Side-chain replacements in an antibody Fv modelled against Sphingomonas TonB

The binder, an antibody Fv, covered a surface of the Sphingomonas energy transducer TonB made up of strands, neighbouring loops and one face of a helix. This surface mixed exposed tryptophan and leucine side chains with many charged ones.

Target sequence: MDETPPRWLRGRLNDGDYPGAVGEAGIHGTVTVKFMVWTDGRVRTCEILRSSGNPTLDDTTCRLIQKRFRYRPSLDADGHPVPAWLIENHEWVIQGG

Starting design: VH: EVQLQQSGAELVKAGASVKLSCPASGLTFRDYSMHWVKQRPEQGLEWIGRIDPGYGYSKFDPKFQGKATITADTSSNTAYLQLSSLTSEDTAVYYCARIEPPGLAYWGQGTTLTVSS VL: DIQMTQSSSSFSVSLGDRVTITCKATEDIDEILAWYQQKPGSAPRLLISGASHLHTGVPSRFSGSGSGKDYTLSITSLQTEDVATYYCQQDMDSLYTFGGGTKLEIK

Structure prediction before any mutation:
């Protein structure tokens, strides 16, 4: 199928989203997630593919993506919205560095 | 056609471990997470956890941390649930299920585990 | 962790009834909710995902609705094959939490 891929419109993870105890412990890492962009441009089903090394960072990433991220949905060859998977890496870095 | 053909019933003594299997066919095994769900007799469904077979990442409900281990073998397209230190509370039917986003669209027939004293 | 509550554990119903089953989350789950049907001796069957989207092959007498924390499953013109236990399930926090189930029994 000659689908047009989803296009990110808005939503991000910010330094202030670092879970408190995790940030205080100096924990950092990159999480790889897979999530589905629905036909309404909202994110459904978010799964961890590769852990950041910390389950709280992993869960926070998926929760915030599902809550905040919005896309123009993928379009099929006829221009109709269809669900599509995206895989993204999200890096959590130590604040103040 | 996706099919999840779970292993047969198990009778195991308390204190032992057991490993249940969920061979899958008719799917791209590496691409979708595999889930395990517990149901005690006359009780509701409890999600145990999942694994992403391609990346090997597994995630558990906190109630099953230390009790359950989930693994996958992509060469045989099989997901496994291992339960340790079995007690009478572990007597249940255990289902494997595969996500068809969004939702658990494919389910195995269930494996009955009976833990004897 | 997000908990899911189905306030009624069972209903006695008659054929042809309209039945409404409710499910409440402890926090906003943004319609990231599914409904399952389970008949005795069988595995659960996915009915609805995304709060309102009928899964392929599910009869149109089933519908889902809701937002925020409050969700419902409705069955219009109940049929004998609809006698089952119904579970809601959320995955907003990546923990696939089920409600306690609501059993339908025909008089």

All structures and outcomes were computed rather than measured, with binding changes reflecting how a prediction rated each mutant's interface. Binder residues are marked VH or VL and numbered sequentially along each chain, not by an antibody scheme; unmarked residues are TonB's.

In the starting model, VH lay against the strands around K34, E47, L49 and W85, while VL reached R42, C46 and the helix at R63, Q66 and K67. Each mutant was compared with its parent, the best design up to that point.

1. The predicted effect of VH Y55→K + VL E27→D on binding was strongly unfavorable. In the parent, VH Y55 rested against L49 and VL E27 formed a salt bridge with R63. Lysine removed an aromatic face and aspartate shortened the acid's reach. Either could have mattered, but the mutant could not be placed reliably on TonB.

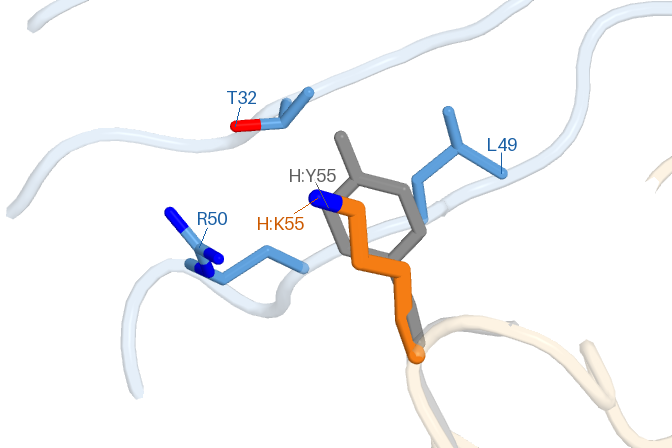
VH Y55→K is overlaid on the parent's pose near T32, L49 and R50, with the old side chain gray, the new one orange and target residues blue. Each close-up shows one of several predicted models, with close polar atoms joined by dashes; the text goes by what most predictions agree on, which may be fewer bonds.

2. In brief, VH R50→G + VH Y55→H was predicted to be far worse. Glycine removed the arginine that had lain against E47, and histidine offered L49 a smaller, more polar ring. No dependable complex emerged, and the two effects could not be separated.

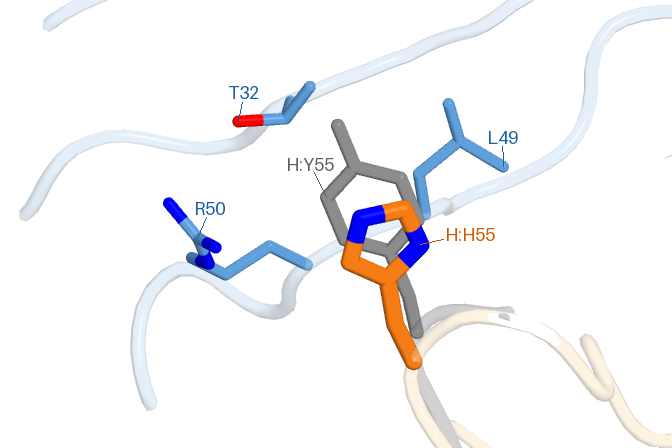
VH Y55→H is overlaid on the parent's pose near TonB's T32, L49 and R50.

3. For VH Y55→L + VL D93→F, the computed verdict was strongly destabilizing for binding. Leucine kept a nonpolar group for L49 but lacked the ring. VL D93 had only grazed D59, R63 and Q66, a polar patch that may suit phenylalanine poorly. The mutant's position was too uncertain to test either explanation.

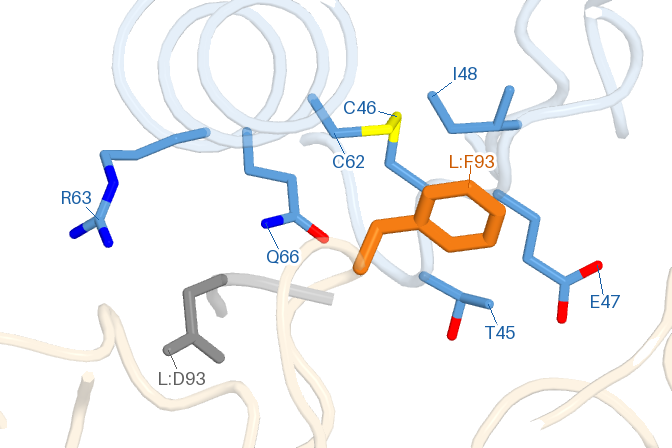
VL D93→F is overlaid on the parent's pose near E47, C62, R63 and Q66.

4. The modelled effect of VH D31→E + VH S33→V on binding was highly unfavorable. VH D31 had made a backbone hydrogen bond to K34, which glutamate could in principle keep, whereas valine lacked the hydroxyl that bonded VH S33 to E47. That made valine the likelier cause, though neither a trustworthy pose nor a single replacement confirmed it.

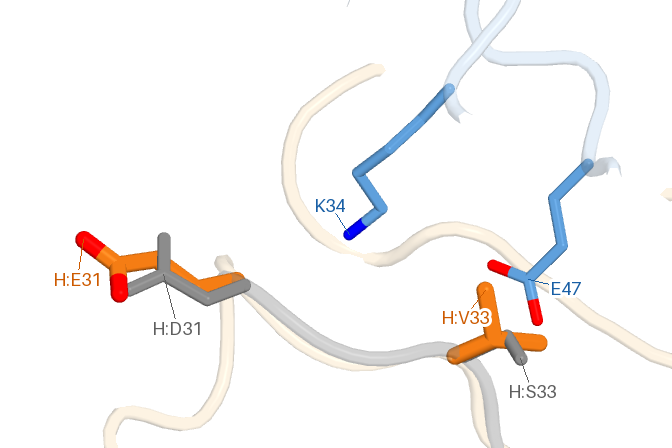
VH D31→E + VH S33→V is overlaid on the parent's pose near K34 and E47.

5. Put simply, VH R50→D was predicted to be much worse. The arginine had packed against E47, and without it the model found no convincing pose. This lone replacement put a short acid where a long, positive side chain had met a target acid, suggesting both lost packing and charge repulsion.

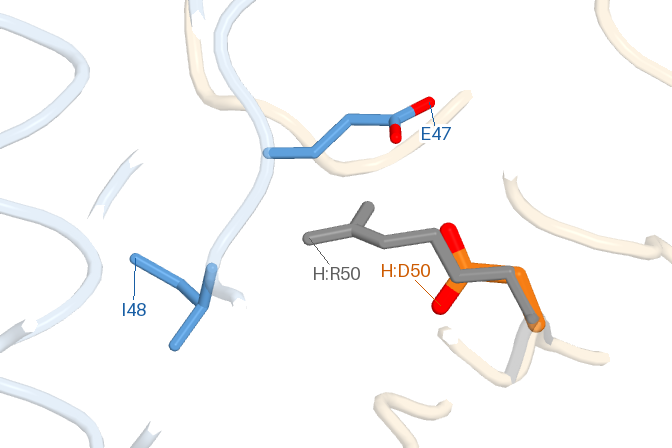
VH R50→D is overlaid on the parent's pose near E47 and I48.

6. VH Y55→Q + VL G50→T was judged strongly destabilizing for predicted binding. Glutamine replaced the ring on L49 with a flexible amide, and threonine added bulk where VL G50 had just brushed R44. Lost packing and crowding were both plausible, but the new contacts could not be resolved.

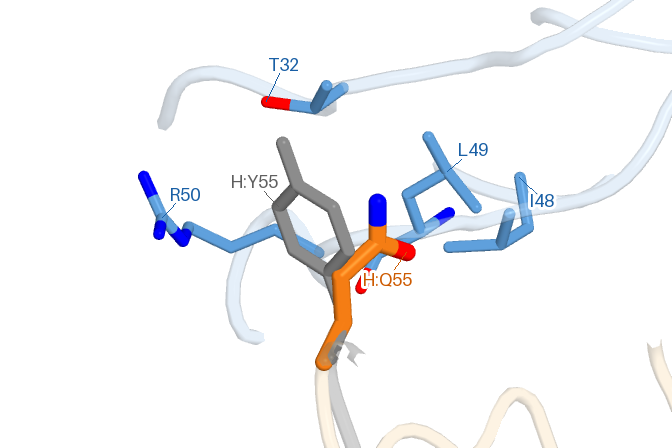
VH Y55→Q is overlaid on the parent's pose near TonB's T32, I48, L49 and R50.

7. The expected effect of VH S33→N + VH P101→I on binding was unfavorable. VH S33 had hydrogen-bonded to E47, and VH P101 had sat against M36 and W85. Asparagine may have fitted less well than serine, or losing proline may have loosened CDR-H3; the uncertain pose left this open.

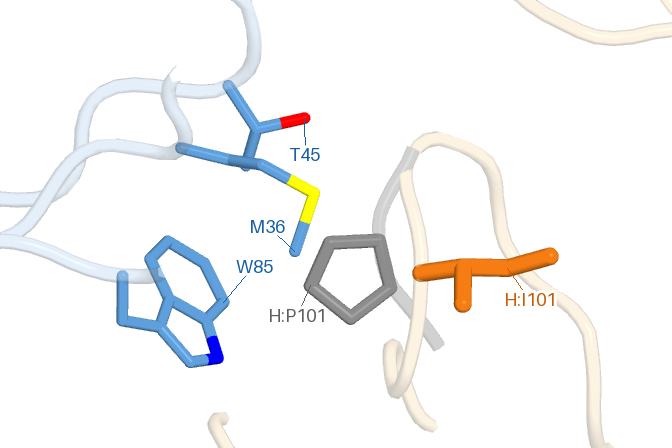
VH P101→I is overlaid on the parent's pose near M36, T45 and W85.

8. In short, VH Y55→I + VL D91→Q was computed to be far worse. A branched side chain replaced the flat ring on L49, while VL D91, in marginal contact with T45 and Q66, lost its charge. With no reliable placement, neither replacement could be singled out.

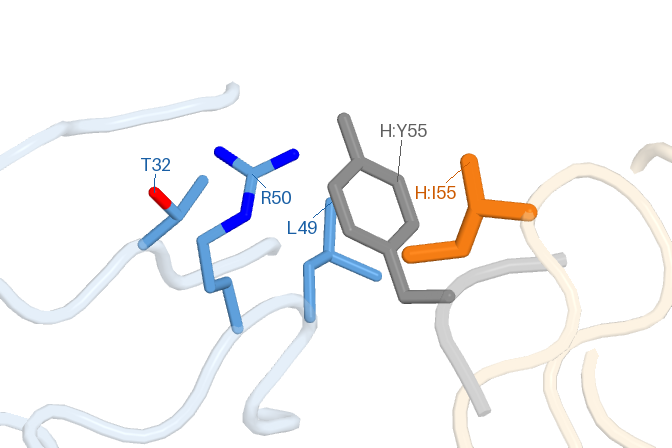
VH Y55→I is shown with TonB's T32, L49 and R50.

9. For VH Y32→H, the predicted verdict was stabilizing for binding. Tyrosine had packed against W85; histidine kept that packing and added a hydrogen bond to it. A compact ring with hydrogen-bonding nitrogens apparently suited this part of the strand surface. This mutant became the parent.

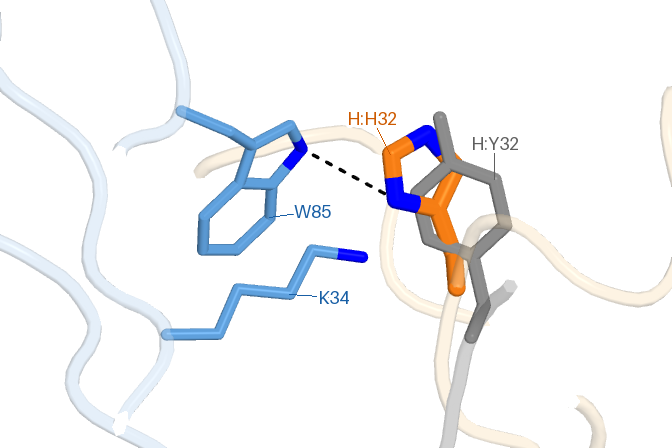
VH Y32→H is shown with K34 and W85.

10. The computed effect of VL D30→S + VL H53→F on binding was favorable. VL S30 kept the backbone hydrogen bond to R42 but gave up the salt bridge. VL H53 had scarcely reached D40 and R44, whereas phenylalanine settled against W38 and D40. The new aromatic packing may have outweighed the lost charge pair, although neither replacement was tested alone. Both were carried forward.

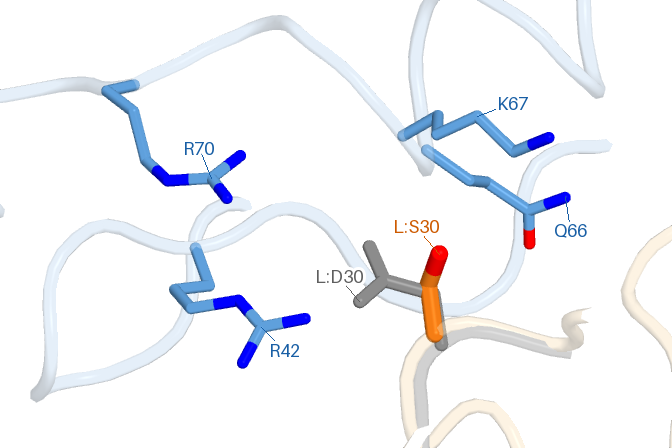
VL D30→S is shown with R42, Q66, K67 and R70.

11. In a word, the prediction for VL S49→E was worse. This framework serine had made no steady target contact. Glutamate reached W38, but VH I99 lost its packing against T45. Placing a charge against the tryptophan may have been costly, though the contacts gave no clear explanation. The parent was retained.

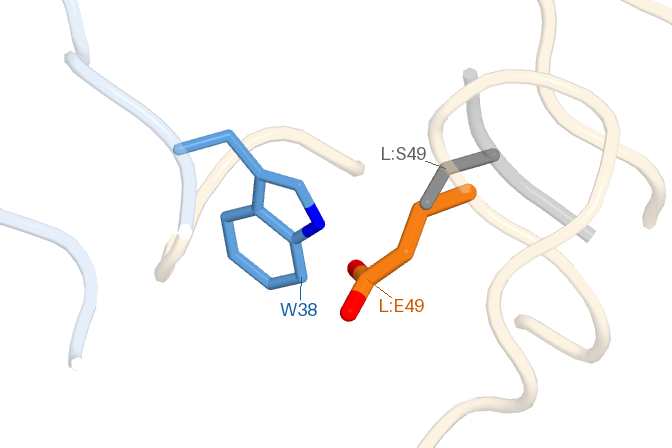
VL S49→E is shown with W38.

12. VH Y55→L was rated strongly destabilizing for modelled binding. In this parent the tyrosine spanned TonB's L49 and R50. Leucine reached only L49, and the hydrogen bond from VL Y96 to E47 also disappeared. This single replacement suggested a need for tyrosine's long, flat side chain, consistent with every earlier mutant at that position.

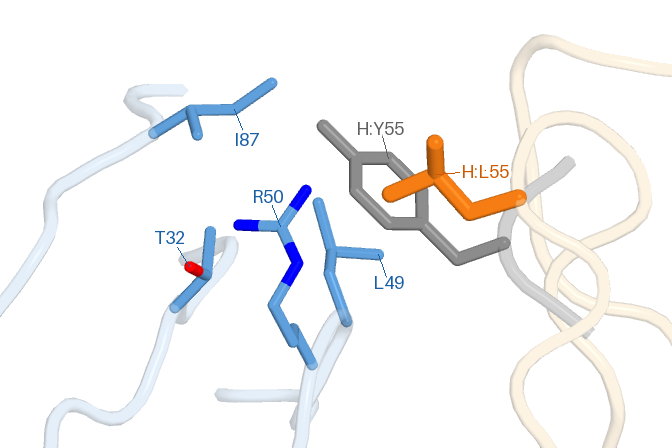
VH Y55→L is shown with TonB's T32, L49, R50 and I87.

13. The predicted effect of VL I32→R + VL S49→V on binding was very unfavorable. VL I32 had leaned on Q66, while VL S49 had no consistent partner. Arginine may have been too large, or repelled by nearby R44, but the pose was unreliable and a contribution from valine could not be excluded.

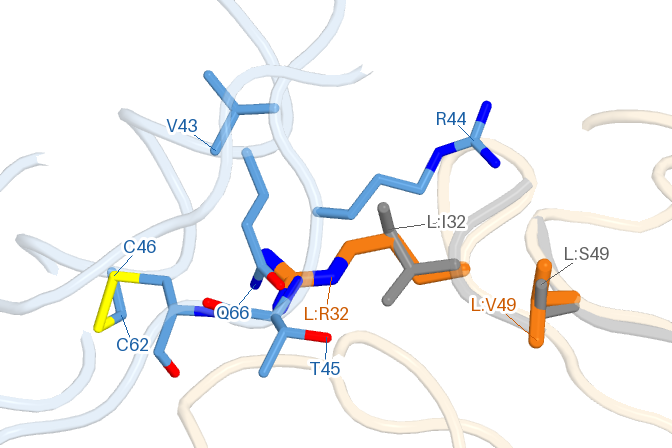
VL I32→R + VL S49→V is overlaid on the parent's pose near R44, T45 and Q66.

14. Summed up in a word, the prediction for VL I32→N + VL M92→F was better. VL N32 exchanged packing on Q66 for packing on R44 and a hydrogen bond to the T45 backbone. VL F92 kept methionine's contacts with R63 and K67 and its backbone hydrogen bond to Q66, and also lay against Q66. The pair may have worked by matching an amide to exposed strand backbone and a broad ring to the helix.

Elsewhere, VH Y55 reached T32, VL E31 gained a backbone hydrogen bond to R44, and the bond from VL S30 to R42 moved from backbone to side chain. Packing of VH I99 on T45 and VH P102 on R44 was lost. Both replacements entered the parent.

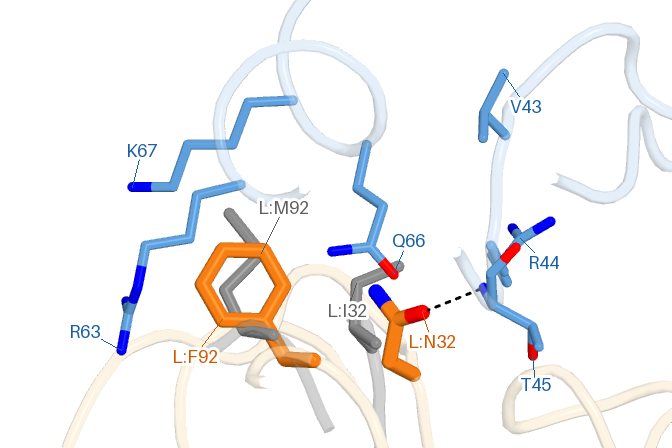
VL I32→N + VL M92→F is shown with R44, T45, R63, Q66 and K67.

15. For VL G50→Q + VL D91→R, the modelled verdict was severely destabilizing for binding. VL Q50 touched R44 but lacked glycine's backbone hydrogen bond to it. VL R91 lost aspartate's hydrogen bond and packing with T45 and merely skimmed Q66. Small side chains probably fitted this stretch of strand better.

New contacts, VH P101 on W85 and a salt bridge from VL D93 to R63, did not compensate. VH Y55 also left T32, VH P102 left M36, and VL S30 lost its bond to R42.

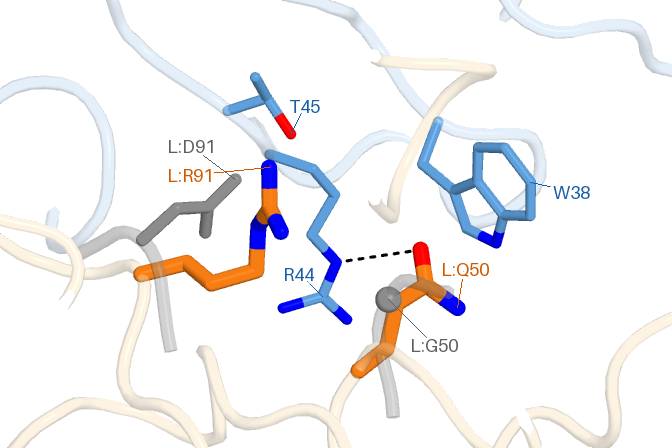
VL G50→Q + VL D91→R is shown with W38, R44 and T45.

16. The expected effect of VH Y57→W + VL F92→L on binding was unfavorable. Tryptophan kept L49 and S51, traded I48 for TonB's R50, and hydrogen-bonded to the L49 backbone. Leucine retained the helix packing but lost the backbone hydrogen bond to Q66, although VL N32 gained a bond to that residue.

E47 lost its salt bridge with VH R50 and came close to the like-charged VH D52, while VH Y55 left T32. The larger ring may have displaced CDR-H2, but its role was not isolated. The parent was kept.

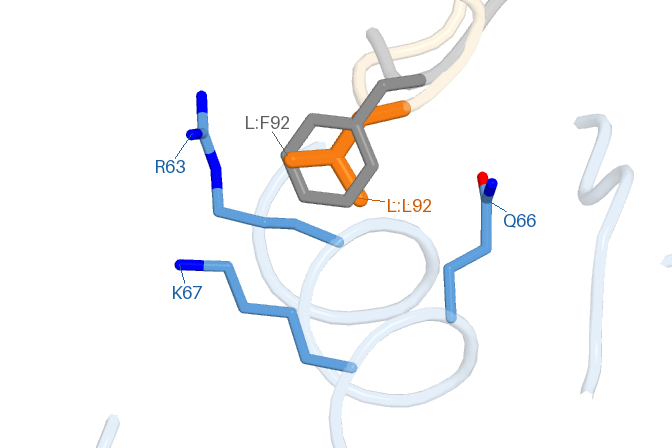
VL F92→L is shown with R63, Q66 and K67.

The best design was mutant 14, which carried VH Y32→H + VL D30→S + VL I32→N + VL H53→F + VL M92→F. It was predicted to bind far better than the start, with a confidently modelled interface.

Final design: VH: EVQLQQSGAELVKAGASVKLSCPASGLTFRDHSMHWVKQRPEQGLEWIGRIDPGYGYSKFDPKFQGKATITADTSSNTAYLQLSSLTSEDTAVYYCARIEPPGLAYWGQGTTLTVSS VL: DIQMTQSSSSFSVSLGDRVTITCKATEDISENLAWYQQKPGSAPRLLISGASFLHTGVPSRFSGSGSGKDYTLSITSLQTEDVATYYCQQDFDSLYTFGGGTKLEIK

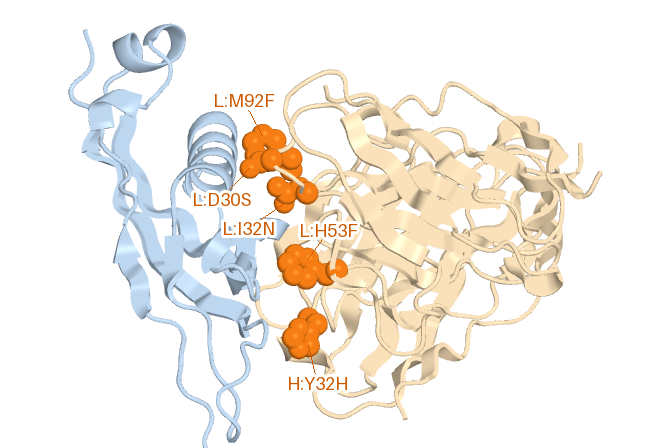
The whole final complex is shown with TonB pale blue, the Fv pale orange and side chains differing from the start as orange spheres.

On the VH side, the predictions favored tyrosine at VH 55 across TonB's T32, L49 and R50, and arginine at VH 50 against E47, which also accepted hydrogen bonds from VH S33 and VL Y96. They preferred histidine to tyrosine at VH 32 beside W85, although its hydrogen bond went to K34 in the final model.

On the VL side, where the evidence came mostly from paired replacements, they favored phenylalanines at VL 53 on W38 and at VL 92 along the helix. Compact hydrogen-bonding residues, VL S30, VL N32, VL G50 and VL D91, lined the strand from R42 to T45, while the acids VL E27 and VL E31 paired with target arginines.

Single replacements argued against leucine at VH 55, aspartate at VH 50 and glutamate at VL 49. Paired ones cautioned, less firmly, against the other substitutes tried for VH Y55, larger residues at VH 33, VH 57 and VL 50, and arginine at VL 32 or VL 91 near this already basic surface.